# A helical minibinder against a biotin carboxyl carrier protein

A strand lysine stood out in the binding site, where the starting design met it with a salt bridge, hydrogen bonding and aromatic packing. The target was the biotin carboxyl carrier protein subunit of acetyl-CoA carboxylase from the Bacteroidota/Chlorobiota group, and the binder was a 73-residue, three-helix miniprotein.

Target sequence: MKYEAMFNDTAWPVELNTDKNSALINGKTLDYDIEHIGTDRWLLRTGVHTHILSNLTRNGTVLEFTLNGQWVTMEVRDEKDLLLDKLGFKAGTTGGEGKLSAPMPGKILKVLVNSGGAVKAGNPVIILEAMKMENELKSPVDGTLIAIHVDEGQSVEKNELLLEIETIG

Starting binder: SEEEERRRERFFRYLGQFHFYLMMAAEDEEEGDEEGERNALQQAYAYAVDLHEEFGVPEEDLERMRDRILRRR

Predicted complex (target, then binder):
Amino acid sequence: MKYEAMFNDTAWPVELNTDKNSALINGKTLDYDIEHIGTDRWLLRTGVHTHILSNLTRNGTVLEFTLNGQWVTMEVRDEKDLLLDKLGFKAGTTGGEGKLSAPMPGKILKVLVNSGGAVKAGNPVIILEAMKMENELKSPVDGTLIAIHVDEGQSVEKNELLLEIETIG
Amino acid sequence: SEEEERRRERFFRYLGQFHFYLMMAAEDEEEGDEEGERNALQQAYAYAVDLHEEFGVPEEDLERMRDRILRRR
């Protein structure tokens, strides 16, 4: 699993091997052990160091947490995020997080999700008929579906809001 | 087998959808439709991720398709 962590304006390439509990960080191998110790707290052991992480929250690619009593903010991008960057799509350029709008006019053939249901980024959520083809529209984010603005059989215009998904950090 | 054929059909459909949404984004840009461009790119991105992760399409191939359509006409 490949990641990039941004901290103090420095990019740190990270490769995790979760089978061996090891990480390759900026060319250096680190063995680790991580244990959830309850109440939003984790114990992280790395070599001769022990760290307590708490109050972890995630907003998109940004992580915030307390590390040994100090508040930390960092950005972590996975392989998907890095592919986006290479393709010219920045994190957040997909527009209003959790909103799916029609990329073209058409007719809603199927709504594949229900209010309150969980979705993952990339899950098919709507089948839109346009130009005599079925177009599978995918969720832009991980989250919970909080609003469905269309019904099966409904005609929609380009850029019409279809779904709203509340992201979970 | 039928499973292999269904997988191949999905691959070509996804590849077609990736190309289609990139073309749509380029058209939206030419027309000054920034919202439409964003919405089309959102879908193109989702298909690119699936093509790379599920079907093993190399990043450089996806970048070449994108560049041909969006940035290097």

All structures and binding changes were computed by a prediction model, not measured. Mutations were made in the binder, and each variant was compared with the parent sequence, the best design up to that point.

## The lysine strand and the helical flank

For predicted binding, Y14N/E63R was beneficial, and it became the parent sequence. Binder Asn14 lost the tyrosine's hydrogen bond to target Lys138, and Arg63 only grazed target Lys86 and Leu87, where glutamate had packed. Removing an acid from beside a lysine is not an obvious gain, and the contacts did not explain the result.

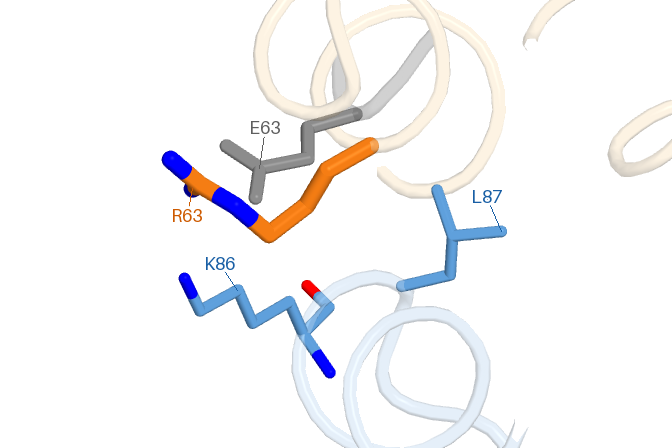
E63R beside target Lys86 and Leu87, with the old side chain gray, the new one orange and target residues blue. In every panel, a dashed line is a polar contact in that particular model; the text goes by what most predictions agree on, which may be fewer bonds.

N14Y/D50A/R66F was also predicted to be favorable and was carried forward. The restored binder Tyr14 hydrogen-bonded to target Lys138 and packed against it, while Ala50 kept the packing on that lysine without the aspartate's salt bridge. Binder Phe66 gave up a backbone hydrogen bond to target Leu87 and lay against Gly88 and Phe89. Nonpolar contact may have offset the lost polar bonds, although no mutation was isolated.

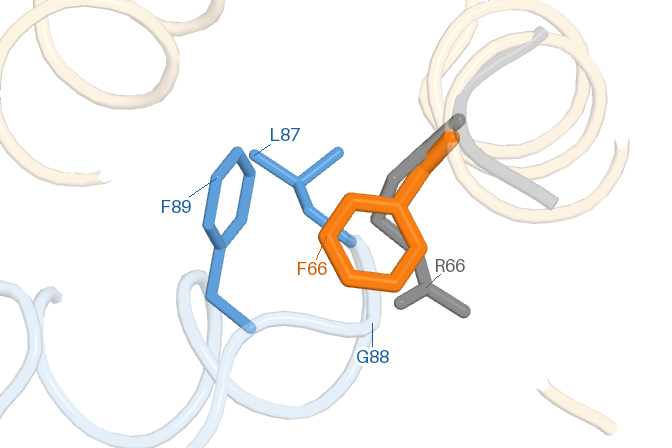
R66F with target Leu87, Gly88 and Phe89.

## The central helix and its neighbors

With N39T/L62V/R63H, the modeled outcome was a decline. Binder Thr39 still hydrogen-bonded to target Asn159, but the shorter Val62 left target Leu87, and His63 lost the arginine's bond to the Lys86 backbone. The binder shifted, possibly because its third helix was less well anchored.

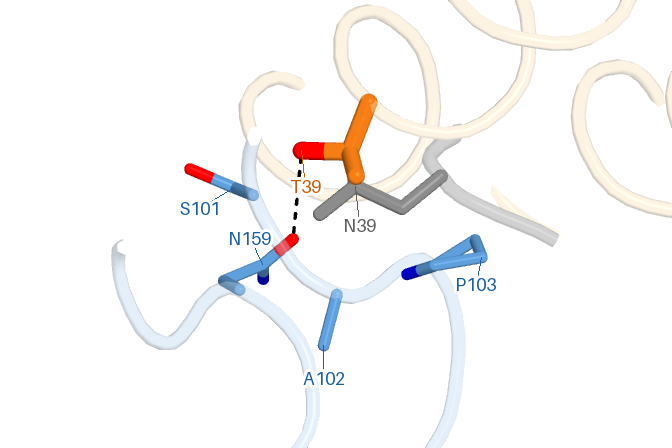
N39T with target Ser101, Ala102, Pro103 and Asn159.

Introduced into the parent sequence, Q42S/Y45E severely impaired predicted binding. Binder Gln42 had hydrogen-bonded to the backbone of target Thr94 and Lys99, and serine, being shorter, kept neither bond. Binder Glu45 gained a hydrogen bond to Thr94 but placed a charge against target Leu84 and Phe89, a greasy surface probably better suited to an aromatic ring.

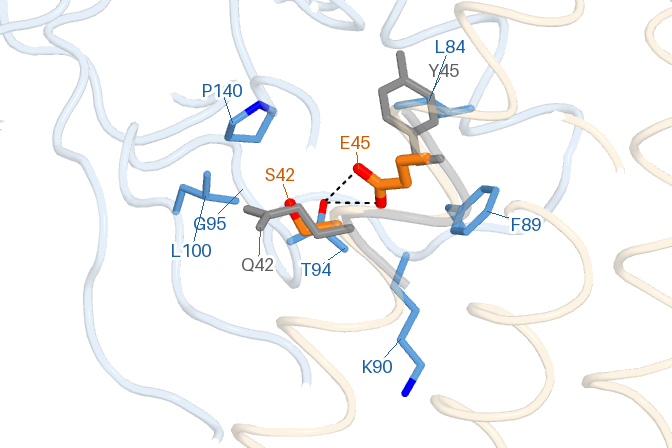
Y45E and Q42S with target Leu84, Phe89, Thr94, Leu100 and Pro140.

F18N/Y47W appeared to weaken binding in the model. Binder Trp47 packed on target Glu136 and Lys138 but, lacking a hydroxyl, lost the bond to the Glu136 backbone. Binder Tyr14 also disengaged from Lys138, suggesting that the larger ring disturbed this cluster. Asn18 made no steady contact, though phenylalanine had made little.

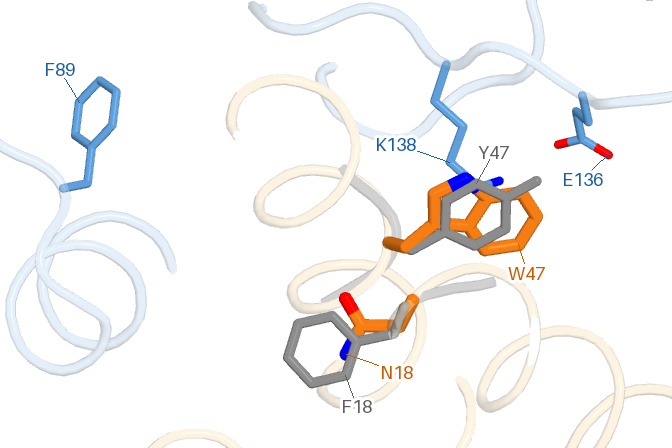
Y47W and F18N with target Phe89, Glu136 and Lys138.

F18Y/F66R yielded a tighter predicted binder and became the parent sequence. Binder Tyr18 had no steady target contact, and the restored Arg66 packed on target Leu83 instead of Gly88 and Phe89. In a shifted pose, binder Asp33 hydrogen-bonded to target Asn159, Arg38 packed on Leu87, and Gln42 exchanged its Thr94 backbone bond for one to Leu87. The gain may have come from this reseating more than from either side chain's own contacts.

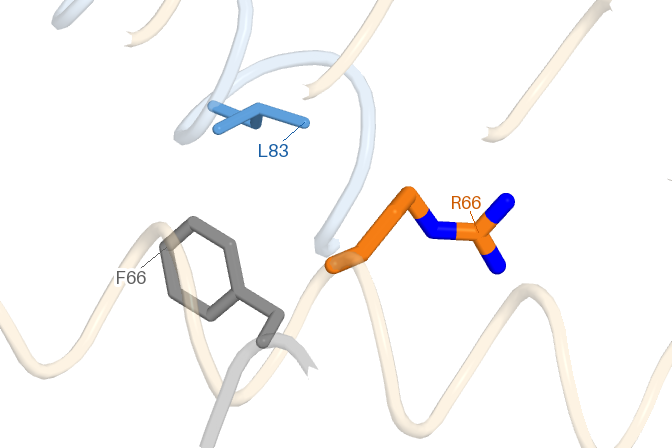
F66R near target Leu83, with the old binder laid onto the new pose.

As far as predicted binding went, Y14F/L70I was about neutral, and the parent sequence was retained. Binder Phe14 packed on target Lys138 without hydrogen bonding. Ile70 kept target Leu83 but lost Leu82 and a backbone bond to Lys86. These contacts seemed dispensable, unless separating binder Arg71 from the like-charged target Lys2 compensated.

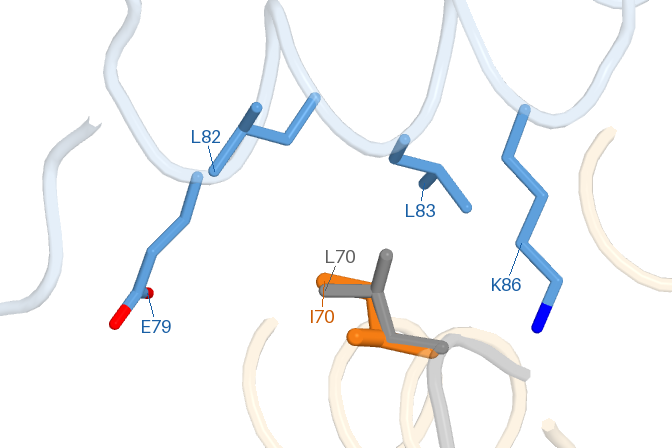
L70I with target Glu79, Leu82, Leu83 and Lys86.

N39E/Q42A/R66M was predicted to be strongly unfavorable. Binder Ala42 could not make the glutamine's bonds to the backbone of target Leu87 and Lys99, and Glu39 traded its bond to target Asn159 for one to the Ser101 backbone. As the pose shifted, binder Met66 moved onto target Leu87 and Phe89, packing that apparently did not replace the polar anchors.

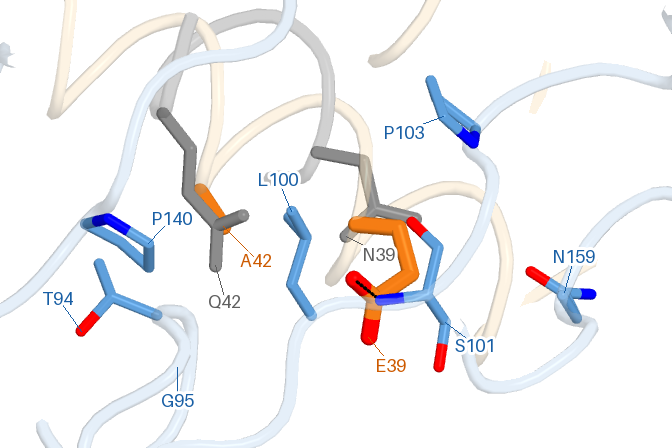
Q42A and N39E with target Thr94, Ser101, Pro103, Pro140 and Asn159.

For Q42E/Q43L/R73K, the computed outcome was a steep decline. Glutamate matches glutamine in size but cannot donate hydrogen bonds when charged, and binder Glu42 lost both backbone partners. Binder Leu43 packed on target Leu100, Pro103 and Leu137 but gave up the bond to the Lys138 backbone. Lys73 made no steady contact. The binder shifted, suggesting that the amides had held it in register.

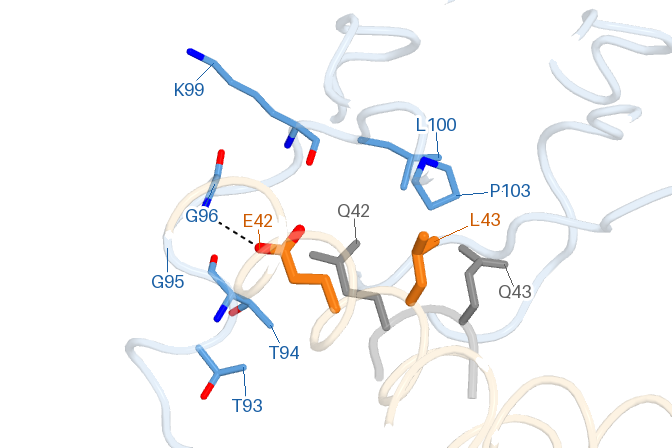
Q42E and Q43L with target Thr94, Lys99, Leu100 and Pro103.

## The nonpolar face of the central helix

In the parent sequence, V49A/R72I sharply reduced predicted binding. Binder Val49 had rested on target Ala121 and Gly122, whereas alanine only brushed Leu83. The pose moved, and binder Asp33 and Arg38 lost target Asn159 and Leu87. Because binder Arg72 had hardly touched the target, the missing valine bulk was the likelier cause.

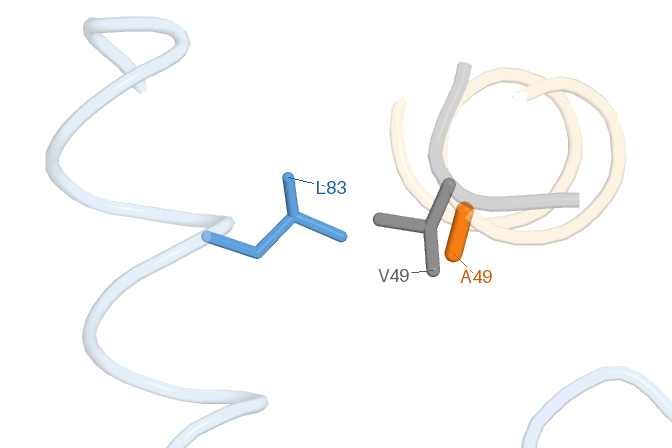
V49A near target Leu83, with the old binder laid onto the new pose.

N39S/Y45H/A50T appeared to impair binding greatly in the model. Binder Ser39 lost the bond to target Asn159, and Thr50 lost the alanine's contact with target Gly122 and Lys138. Binder Tyr45 had spanned target Leu83, Leu84, Leu87 and Pro140; the smaller, more polar histidine reached only Leu84 and Phe89 in a shifted pose. Any of these losses could have contributed.

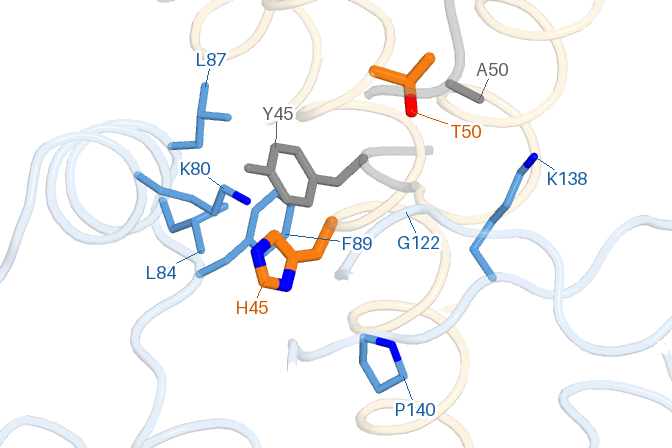
Y45H and A50T with target Leu84, Leu87, Phe89, Gly122, Lys138 and Pro140.

E35L/R38M/A46I gave a far looser predicted binder. Binder Leu35 still packed on target Asn159, but Met38 lost target Leu87. Binder Ile46 touched target Lys138 and Pro140, as alanine had, yet the pose shifted. Its branched side chain may have been too bulky for so close an approach.

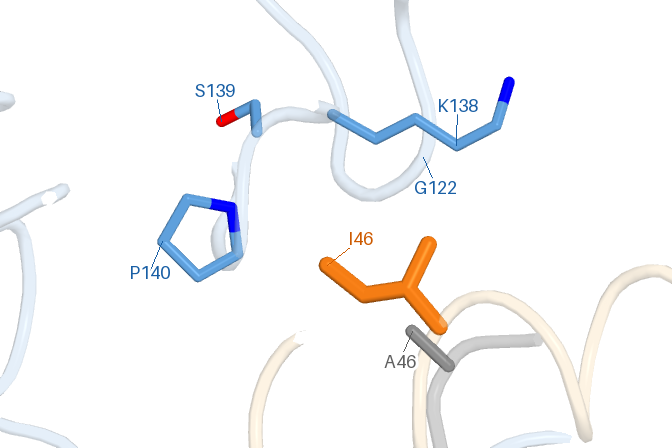
A46I with target Gly122, Lys138, Ser139 and Pro140, with the old binder laid onto the new pose.

For predicted binding, Y45D/V49I was highly detrimental. Binder Asp45 lost target Leu83, Leu87 and Pro140 and, like the earlier glutamate, set a charge against Leu84 and Phe89. Binder Ile49 kept target Ala121 but exchanged Gly122 for Lys80. A new salt bridge from binder Glu59 to target Lys86 did not rescue the shifted pose.

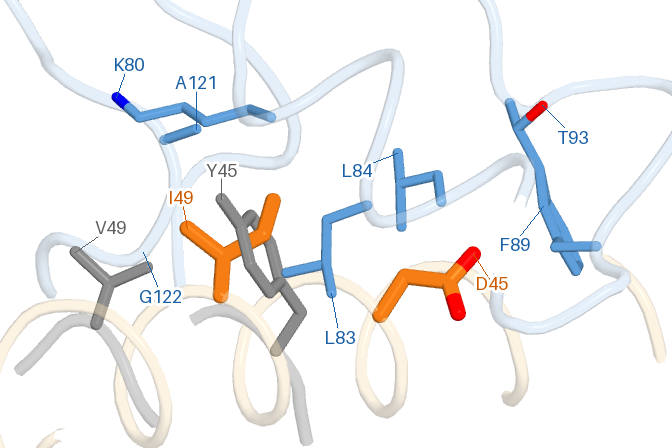
Y45D and V49I with target Lys80, Leu83, Leu84, Phe89, Ala121 and Gly122.

## The third helix and the central contacts

R63Y/I69E was unfavorable in the prediction. Binder Tyr63 packed on target Lys86 and Leu87, where arginine had only grazed Glu79. Binder Glu69, however, lost the isoleucine's packing on target Leu83 and its backbone bond to Lys86, and the pose shifted. A charge was plausibly a poor match for this leucine-rich helix.

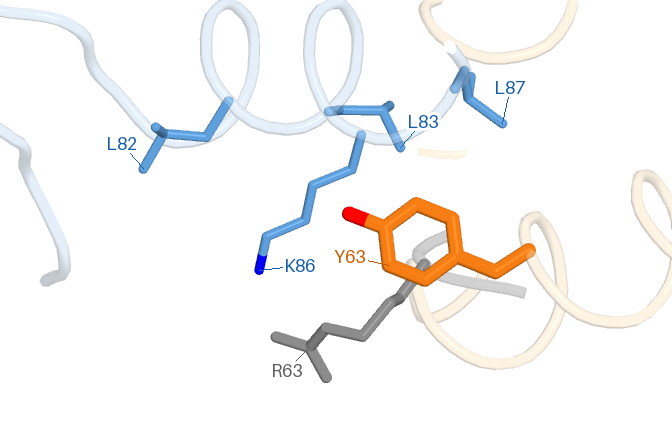
R63Y with target Leu82, Leu83, Lys86 and Leu87, with the old binder laid onto the new pose.

With D28E/N39L/A46H, predicted binding fell steeply, and the model could not place the binder reliably. In the parent sequence, binder Asp28 paired with target Lys158, Asn39 bonded to Asn159, and Ala46 sat against Lys138 and Pro140. Leucine cannot form that side-chain bond and histidine might crowd the alanine's site, but these explanations remained conjectural.

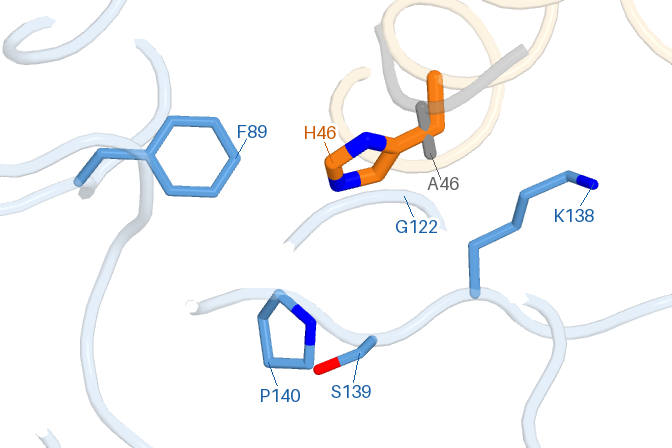
A46H with target Phe89, Gly122, Lys138, Ser139 and Pro140.

Placed in the parent sequence, V49H/R63I greatly weakened predicted binding. Binder His49 scarcely reached target Ala121 and lost Gly122, while Ile63 packed on target Lys86. The pose shifted, and binder Asp33, Arg38 and Asn39 lost contacts. A polar ring probably fitted this site less well than the compact valine.

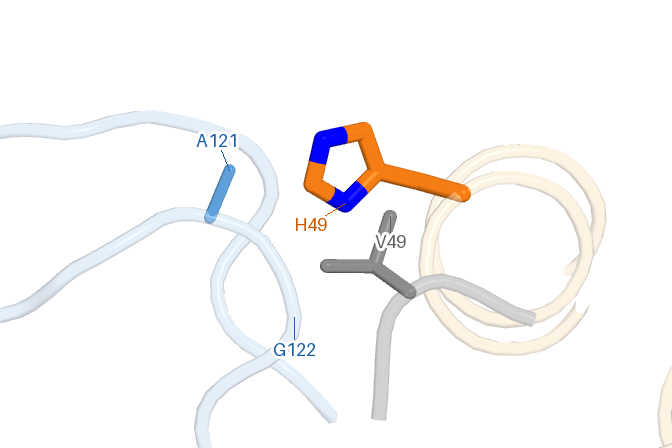
V49H with target Ala121 and Gly122.

## Requirements of the site

The best design arose from F18Y/F66R and differed from the start by F18Y/D50A/E63R. Its predicted binding was far better, and its interface was modeled with confidence.

Best binder: SEEEERRRERFFRYLGQYHFYLMMAAEDEEEGDEEGERNALQQAYAYAVALHEEFGVPEEDLRRMRDRILRRR

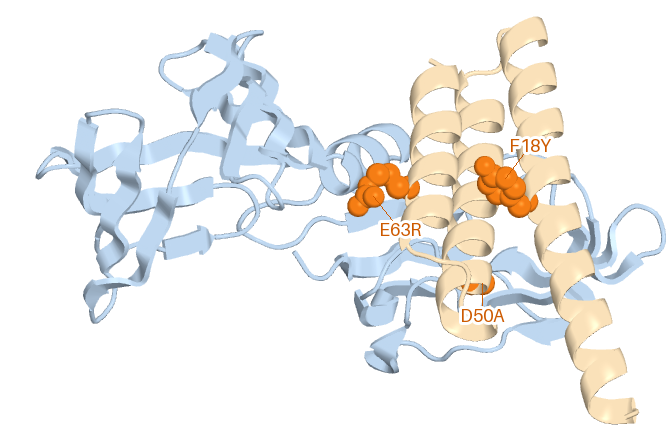
The whole final complex, with the target pale blue, the binder pale orange and side chains differing from the start as orange spheres.

Because mutations came in groups, preferences at single positions were inferred. The predictions favored a central binder helix with amides at 39, 42 and 43, bonding to target Asn159 and the backbone of Leu87, Lys99 and Lys138. They favored a large aromatic at binder position 45 against the target's leucine-rich helix, valine at 49 against Ala121 and Gly122, and alanines at 46 and 50 beside Lys138. That lysine suited packing from binder Tyr47 and an aromatic at 14, and needed no salt bridge.

At the edges, binder Ile69 supplied nonpolar contact with target Leu83. Binder Phe20, Tyr21 and Met24 covered the target's Pro103, Met104 and Met131 patch, and Asp28 and Asp33 paired with Lys158, although only Asp28 among these five was varied.

The predictions argued against acids at binder positions 45 and 69, loss of the central amides, extra bulk at 46, 47 or 50, and either shrinking or enlarging Val49.